# Side-chain swaps in a nanobody against a DNA-binding protein

The site on this DNA-binding protein posed a problem of mixed chemistry: its helices and loops set charged side chains, which need water or polar partners, beside small hydrophobic ones, which favor burial. All structures and binding effects here were model predictions, and experiments might show otherwise.

Target: MAETPDVRPVGDLPNEIGKTAARELSVHGITSLEQVARHSRKELLAIHGVGPKAVTILGEALAAQGLDYTGP

Starting nanobody: QVQLQESGGGLVQPGGSLTLSCAASGYTDTILATGWFRQAPGKENEGVAAIGKSVSTGTYADSVKGRFTISRDNAKDTVYLRMNSLKPEDTAIYYCASVVARPGGRARFEYWGQGTQVTVSS

A model of the two together, with the target as the first chain:
């Protein structure tokens, strides 16, 4: 079996994170999952309006793209 | 450990439809995302669609957008790939694969099914 195929269609942020989290991420220059993957979980949690639920959902969306946060 | 089993493949005419199923068992609570991949003879493995555990909308390869839909039934630990408007180019072995949560590990599609054949004959 292939070890880890490249599955990286760059995707929009999932709607499940909510409008507030999406707006605040956009204000911080984060509008794609590739950009999310450049940050740690703590860095995103520090953004006003981005809570633990949004960070969890983003982590799942990253995993679906074969990506991950840089760290906790 | 997570075990994945595909089903639903078969022979279909162009323009037809099939739905593939990926049943997960074992430590399924650790699954973060599940994806479908395909490999046609002489070609590299290609990602088709993927969906995260808490996300209702999947992501898709451009070649299948508008024709394929990935969905999830968490009560059955099963992910589906509904394939409509099938073309001969969709002929391949289809695999489901899952990314699991691991402390300190890399996110990658670590667990794979055995594959199910889809053949679209003109």

Residues were numbered sequentially along each chain, without an antibody scheme. Every swap was in the binder, and each mutant was built on and compared with the reference, the best design up to then.

## 1. Ser54Ala and Val55Arg

Both residues lay in CDR2, with no assignable contacts because the starting design could not be placed reliably on the target. The mutant ranked worse. It too lacked a dependable pose, so contacts offered no explanation.

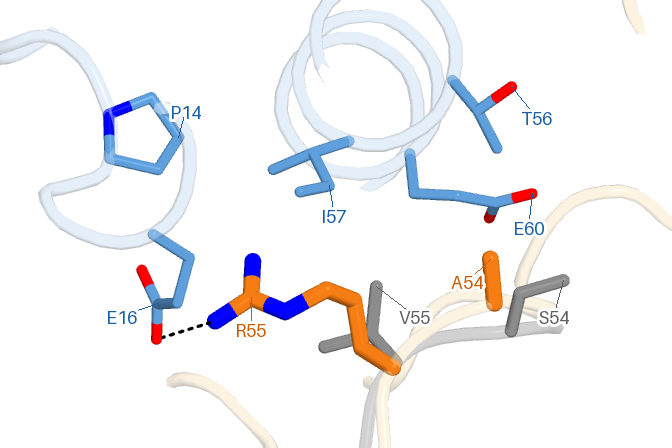
Val55Arg and Ser54Ala near target Pro14, Glu16 and Glu60, with the old binder laid onto the new pose (old side chains gray, new orange, target blue). Here and below, any dashes link polar atoms that lie close in one sampled model; the discussion ignores those that don't recur across predictions.

## 2. Arg108Pro

Arg108, in CDR3, had no known partner. The mutant scored level with the reference. Removing the charge and stiffening the backbone left the pose unresolved.

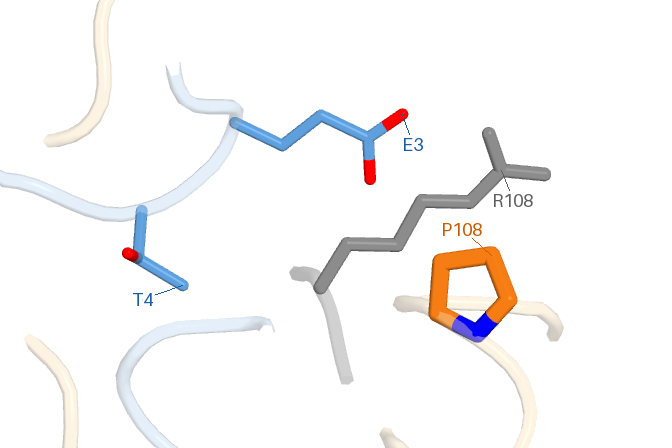
Arg108Pro with target Glu3 and Thr4.

## 3. Ser56Trp

A bulky indole replaced this small CDR2 hydroxyl, whose contacts were also undefined. Predicted affinity fell. No trustworthy pose emerged to show why.

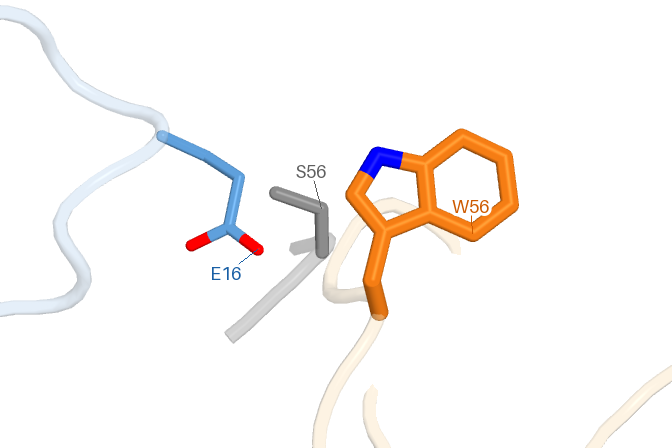
Ser56Trp with target Glu16.

## 4. Val55Ile and Ala107Gly

Neither Val55 in CDR2 nor Ala107 in CDR3 had established contacts. The mutant scored far above the starting design and became the reference.

Ile55 nestled against target Pro14, Glu16, Ile57, Glu60 and Ala61, while Gly107 grazed target Ala63 and Gly66 to Asp68. The extra carbon of isoleucine plausibly filled a hydrophobic patch, although this pair alone could not apportion credit.

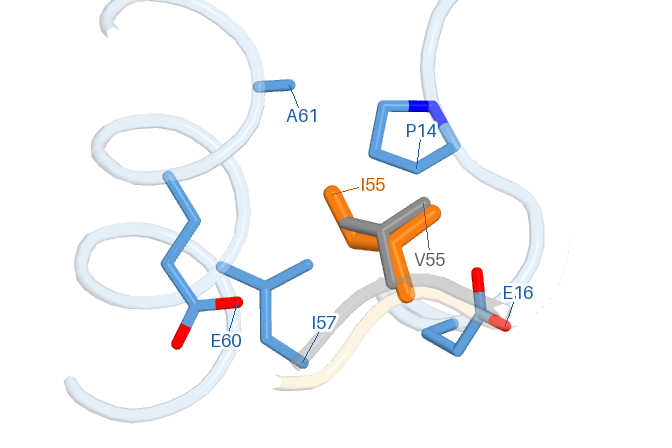
Val55Ile among target Pro14, Glu16, Ile57, Glu60 and Ala61.

## 5. Gly52Leu

Gly52, in CDR2, lightly brushed target Glu60 and Ala64. With leucine there, the design ranked far worse. It no longer docked convincingly, suggesting that a side chain had little room so close to the target helix.

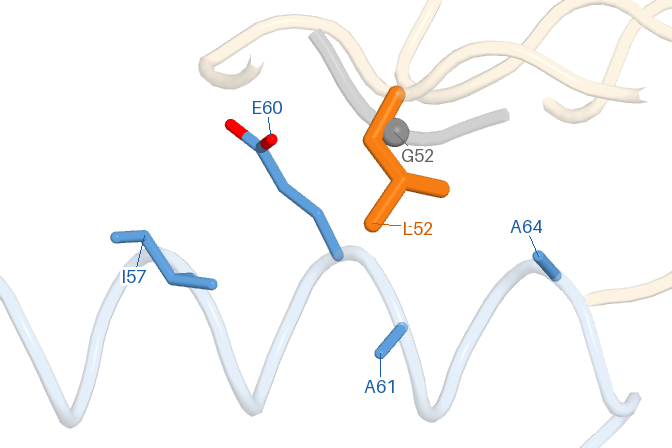
Gly52Leu with target Ile57, Glu60, Ala61 and Ala64.

## 6. Lys53His

Lys53, in CDR2, lay against target Glu60 and made a backbone hydrogen bond to it. Predicted affinity rose, and this mutant became the reference. His53 kept the bond but lost the packing, so the contacts did not explain the gain.

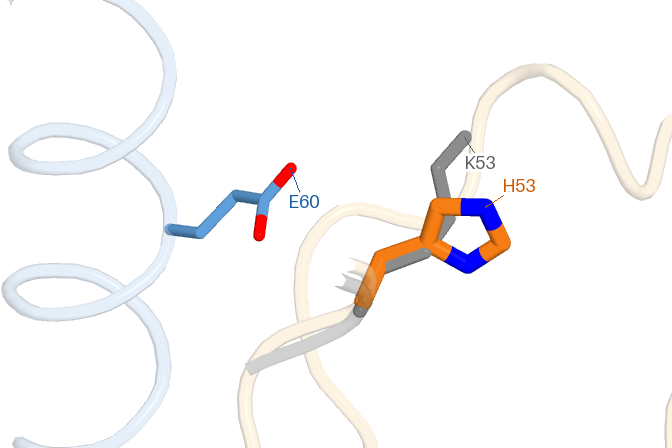
Lys53His beside target Glu60.

## 7. Ile55Val

This swap took one carbon from the side chain resting on target Pro14, Glu16, Ile57, Glu60 and Ala61. The mutant scored far below the reference. Val55 reached only Pro14, and the pose shifted. The single reversal showed that isoleucine mattered, probably because its length let it span the patch.

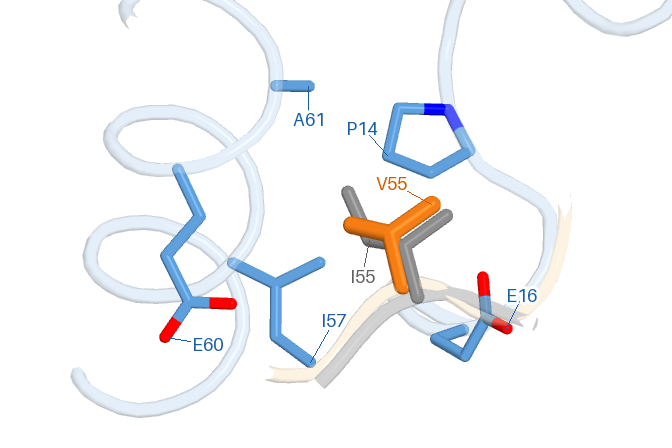
Ile55Val with target Pro14, Glu16, Ile57, Glu60 and Ala61.

## 8. Ile55Val, Ala101Pro and Gly107Arg

Ile55 filled the patch around target Ile57. In CDR3, Ala101 had no lasting contact and Gly107 skimmed target Gly66, Leu67 and Asp68. Predicted affinity fell sharply, and the pose became uncertain. Valine had been costly alone, so the other swaps could not be judged.

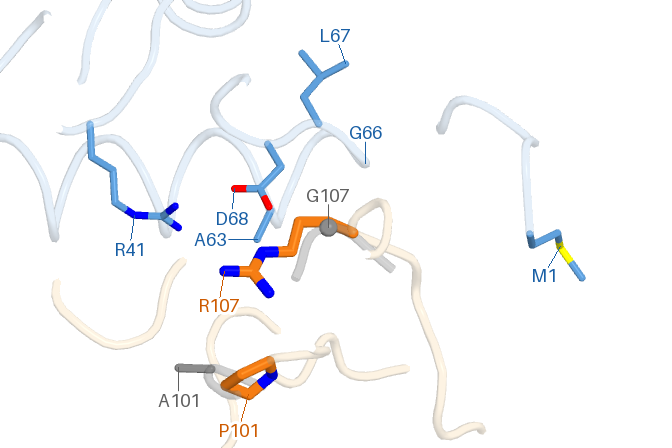
Gly107Arg and Ala101Pro with target residues including Arg41, Ala63 and Asp68.

## 9. Ser54Arg, Ser56Asn and Thr59Val

These CDR2 residues all formed hydrogen bonds: Ser54 with target Glu60, Ser56 with target Glu16, and Thr59 with target Gln65. The mutant ranked far worse and could not be placed reliably. Small hydroxyls make compact donors to carboxylates and amides, and removing all three probably broke up this network.

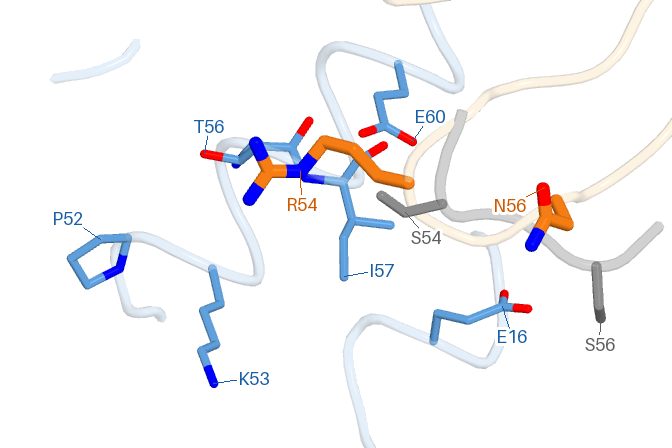
Ser54Arg and Ser56Asn, laid onto the earlier pose, near target Glu16 and Glu60.

## 10. Ile55Phe

An aromatic ring replaced the branched chain lying between target Pro14 and Ala61. The design scored far below the reference, with no settled pose. Since smaller valine had also done poorly, the patch seemed to select for shape as well as hydrophobicity.

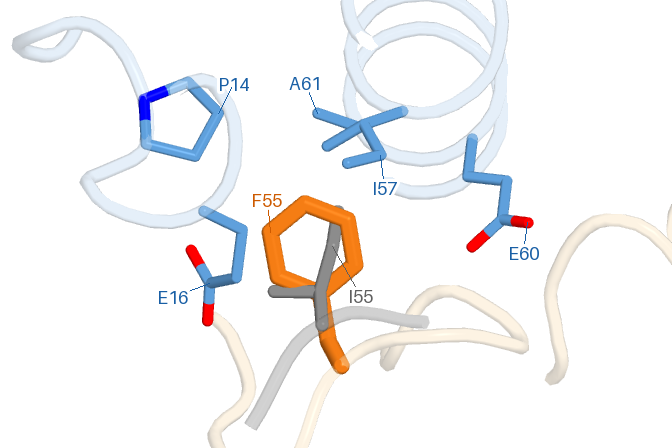
Ile55Phe with target Pro14, Glu16, Ile57, Glu60 and Ala61.

## 11. Arg108Lys

Arg108 had no persistent target contact. Predicted affinity was essentially unchanged. Lys108 found no partner either, consistent with a position outside the interface.

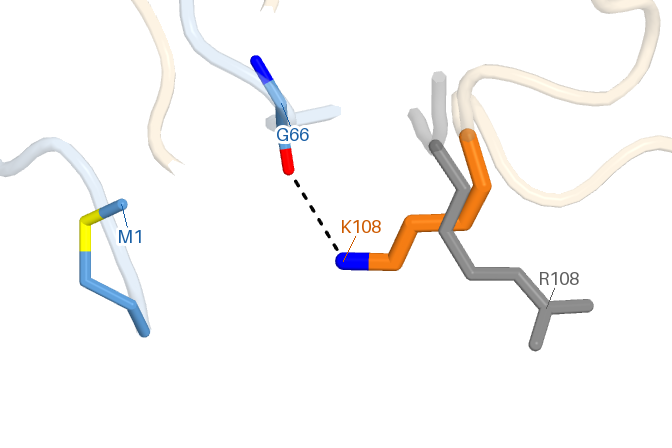
Arg108Lys with target Met1 and Gly66.

## 12. Gly52Asp

Gly52 sat at the edge of contact with target Glu60 and Ala64. Aspartate ranked far worse and left the docking unresolved. Crowding was again the likely cause, perhaps compounded by repulsion from Glu60.

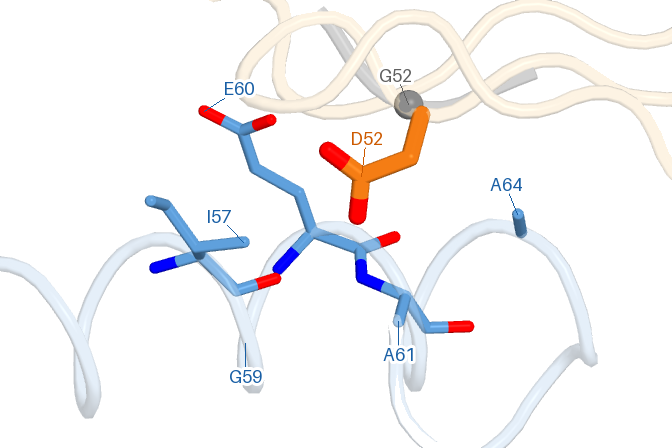
Gly52Asp, laid onto the earlier pose, near target Ile57, Glu60 and Ala64.

## 13. Gly52Tyr

Tyrosine was next placed at the same glycine, facing target Glu60 and Ala64. Predicted affinity fell steeply, and no credible pose remained. Aliphatic, acidic and aromatic replacements had now fared alike, pointing to a need for space or for glycine's backbone flexibility.

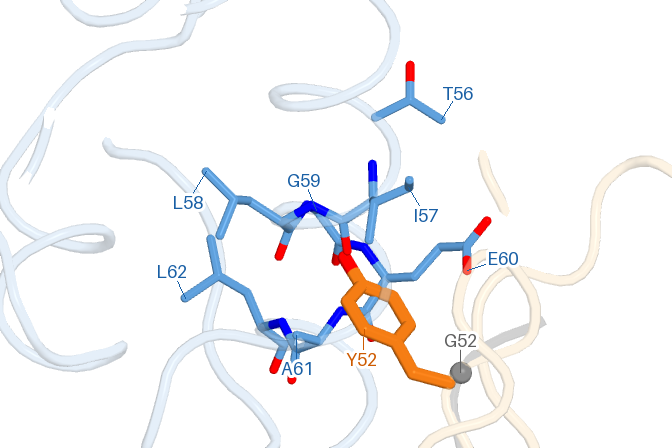
Gly52Tyr, laid onto the earlier pose, by the target helix from Thr56 to Leu62.

## 14. Ile51Leu

Ile51, in CDR2, made only glancing contact with target Ala64. The mutant ranked alongside the reference. Leu51 kept that light touch, which apparently did not discriminate between the isomers.

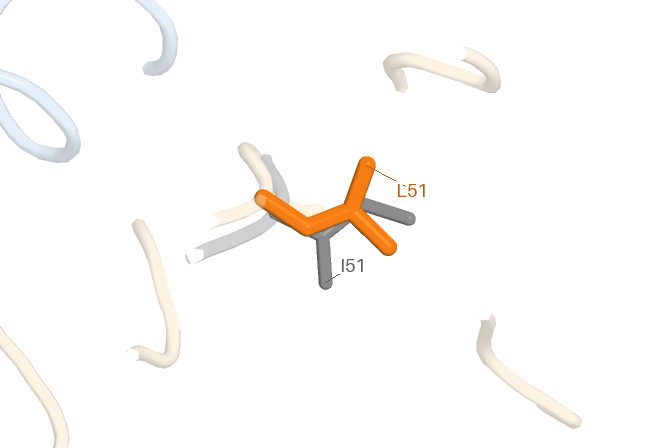
Ile51Leu, with no target residue close enough to draw.

## 15. His53Arg, Ile55Thr and Phe109Trp

His53 made a backbone hydrogen bond to target Glu60, Ile55 covered its hydrophobic patch, and Phe109 in CDR3 leaned on target Ala64. The mutant scored far below the reference and lost its defined pose. Threonine, valine-sized and more polar, was the likeliest cause, though it was not tested alone.

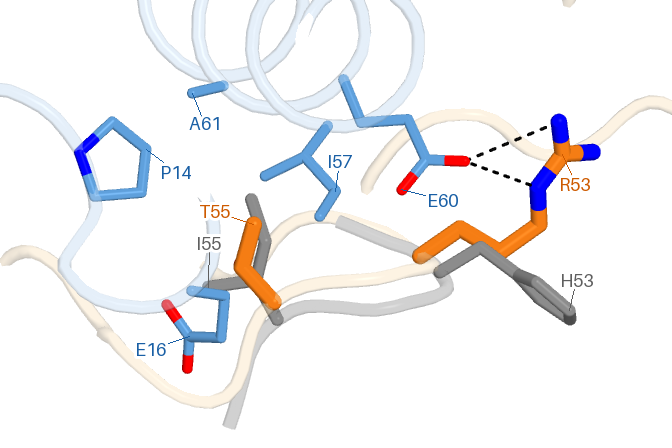
Ile55Thr and His53Arg with target Pro14, Glu16, Ile57, Glu60 and Ala61.

## 16. Thr57Ser, Gly107Leu and Phe109Trp

Binder Thr57 in CDR2 had no regular partner, Gly107 grazed target Gly66 to Asp68, and Phe109 rested on target Ala64. Predicted affinity rose, and the mutant became the reference with all three swaps.

Leu107 settled against target Gly59, Leu62, Ala63, Asp68 and Tyr69, with a backbone hydrogen bond to Asp68. Ser57 remained unengaged, and Trp109 only brushed target Ala63 and Ala64. Binder Gly105 gained a backbone hydrogen bond to target Arg41. In CDR1, Leu32 traded target Ala63 for Glu60, and Ala33 lost target Ala63 and Ala64. Burial of leucine in a second hydrophobic patch was a plausible explanation, but no mutant isolated it.

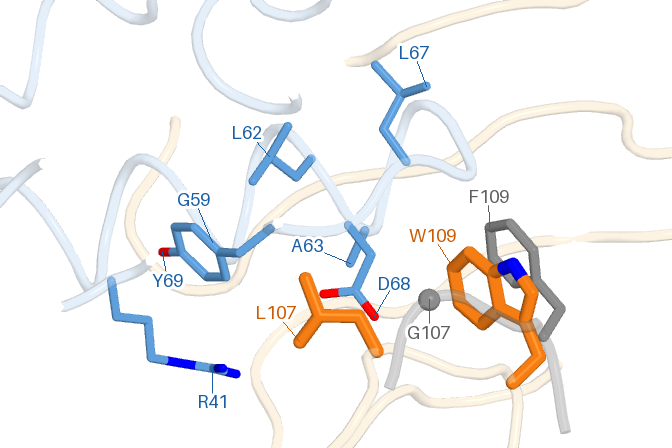
Gly107Leu and Phe109Trp with target residues including Leu62, Ala63, Asp68 and Tyr69.

## 17. Gly52Ile, Ser56Thr and Gly104Leu

Gly52 lay just within reach of target Glu60, Ser56 hydrogen-bonded to target Glu16, and Gly104 in CDR3 skimmed target Arg41 and Pro72. This combination ranked far worse, with no reliable placement. Filling position 52 could have sufficed, leaving the other effects unknown.

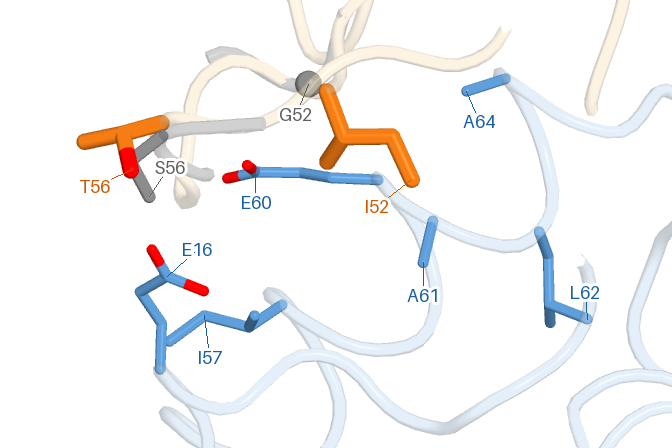
Gly52Ile and Ser56Thr, laid onto the earlier pose, near target Glu16, Glu60 and Ala64.

## 18. Ala50Gly, Gly52Glu and Leu107Lys

Ala50 in CDR2 pressed against target Ala64, Gly52 brushed target Glu60, and Leu107 occupied the patch by target Leu62 and Tyr69. Predicted affinity fell greatly, and the pose became indeterminate. Glutamate probably crowded position 52, while lysine may have brought charge into a nonpolar spot; their effects were inseparable from the loss of the Ala50 methyl.

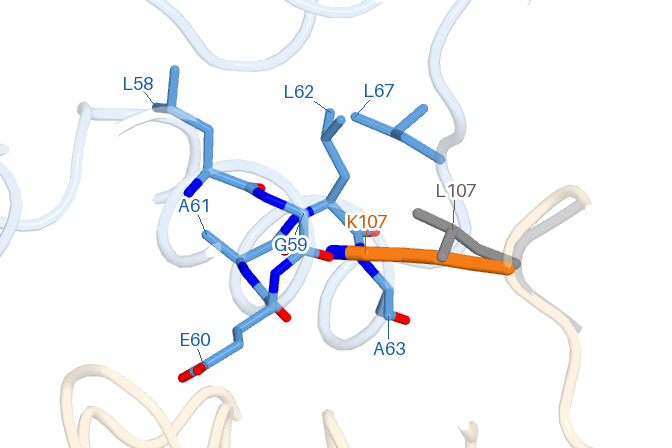
Leu107Lys, laid onto the earlier pose, near target Gly59, Leu62 and Ala63.

## 19. Gly105Asp

Gly105, in CDR3, made a backbone hydrogen bond to target Arg41. The mutant scored below the reference. Asp105 only grazed Arg41, and binder Leu107 lost contact with target Leu62. Despite the complementary charge no salt bridge appeared, and the loop may have needed glycine's flexibility.

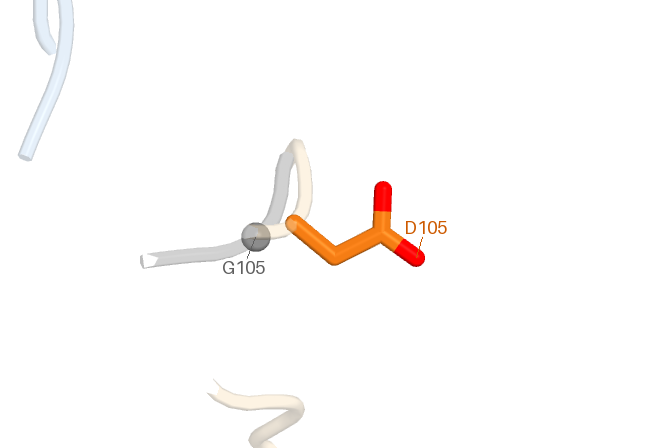
Gly105Asp, with no target residue close enough to draw.

## What the predictions favored

The best design was mutant 16, carrying Lys53His, Val55Ile, Thr57Ser, Ala107Leu and Phe109Trp relative to the start. It ranked far better than the starting nanobody, and its interface was predicted with confidence.

Final sequence: QVQLQESGGGLVQPGGSLTLSCAASGYTDTILATGWFRQAPGKENEGVAAIGHSISSGTYADSVKGRFTISRDNAKDTVYLRMNSLKPEDTAIYYCASVVARPGGRLRWEYWGQGTQVTVSS

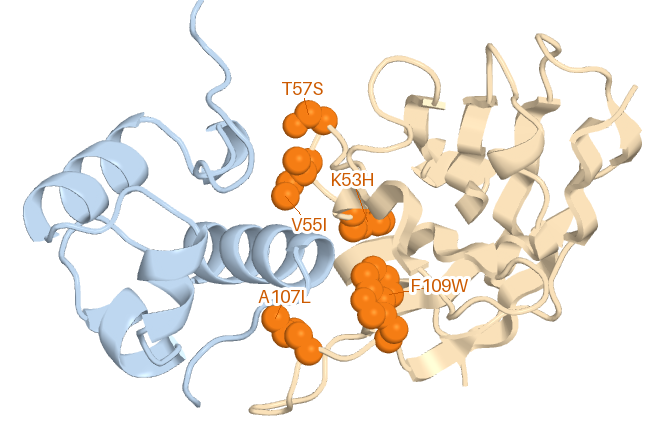
The final complex, with the target pale blue, the binder pale orange and side chains that differ from the start as orange spheres.

The predictions favored two aliphatic anchors on the binder: Ile55 against target Pro14, Ile57 and Ala61, and, on less direct evidence, Leu107 against target Leu62, Ala63 and Tyr69. Small hydroxyls at binder positions 54, 56 and 59 supplied hydrogen bonds to target Glu60, Glu16 and the Ala64 backbone, respectively. Histidine was preferred to lysine at 53, and glycine to aspartate at 105, both in designs with backbone hydrogen bonds there. Binder Leu32, Ala50 and Val99 added packing against target Glu60, Ala64 and Ala63, while positions 51 and 108 tolerated conservative swaps.

The changes to avoid were adding a side chain at 52, putting a shorter or aromatic residue at 55, and stripping the CDR2 hydroxyls together. No mutant that introduced a charge opposite a charged target residue improved predicted binding; the models favored close fit and preserved hydrogen bonds.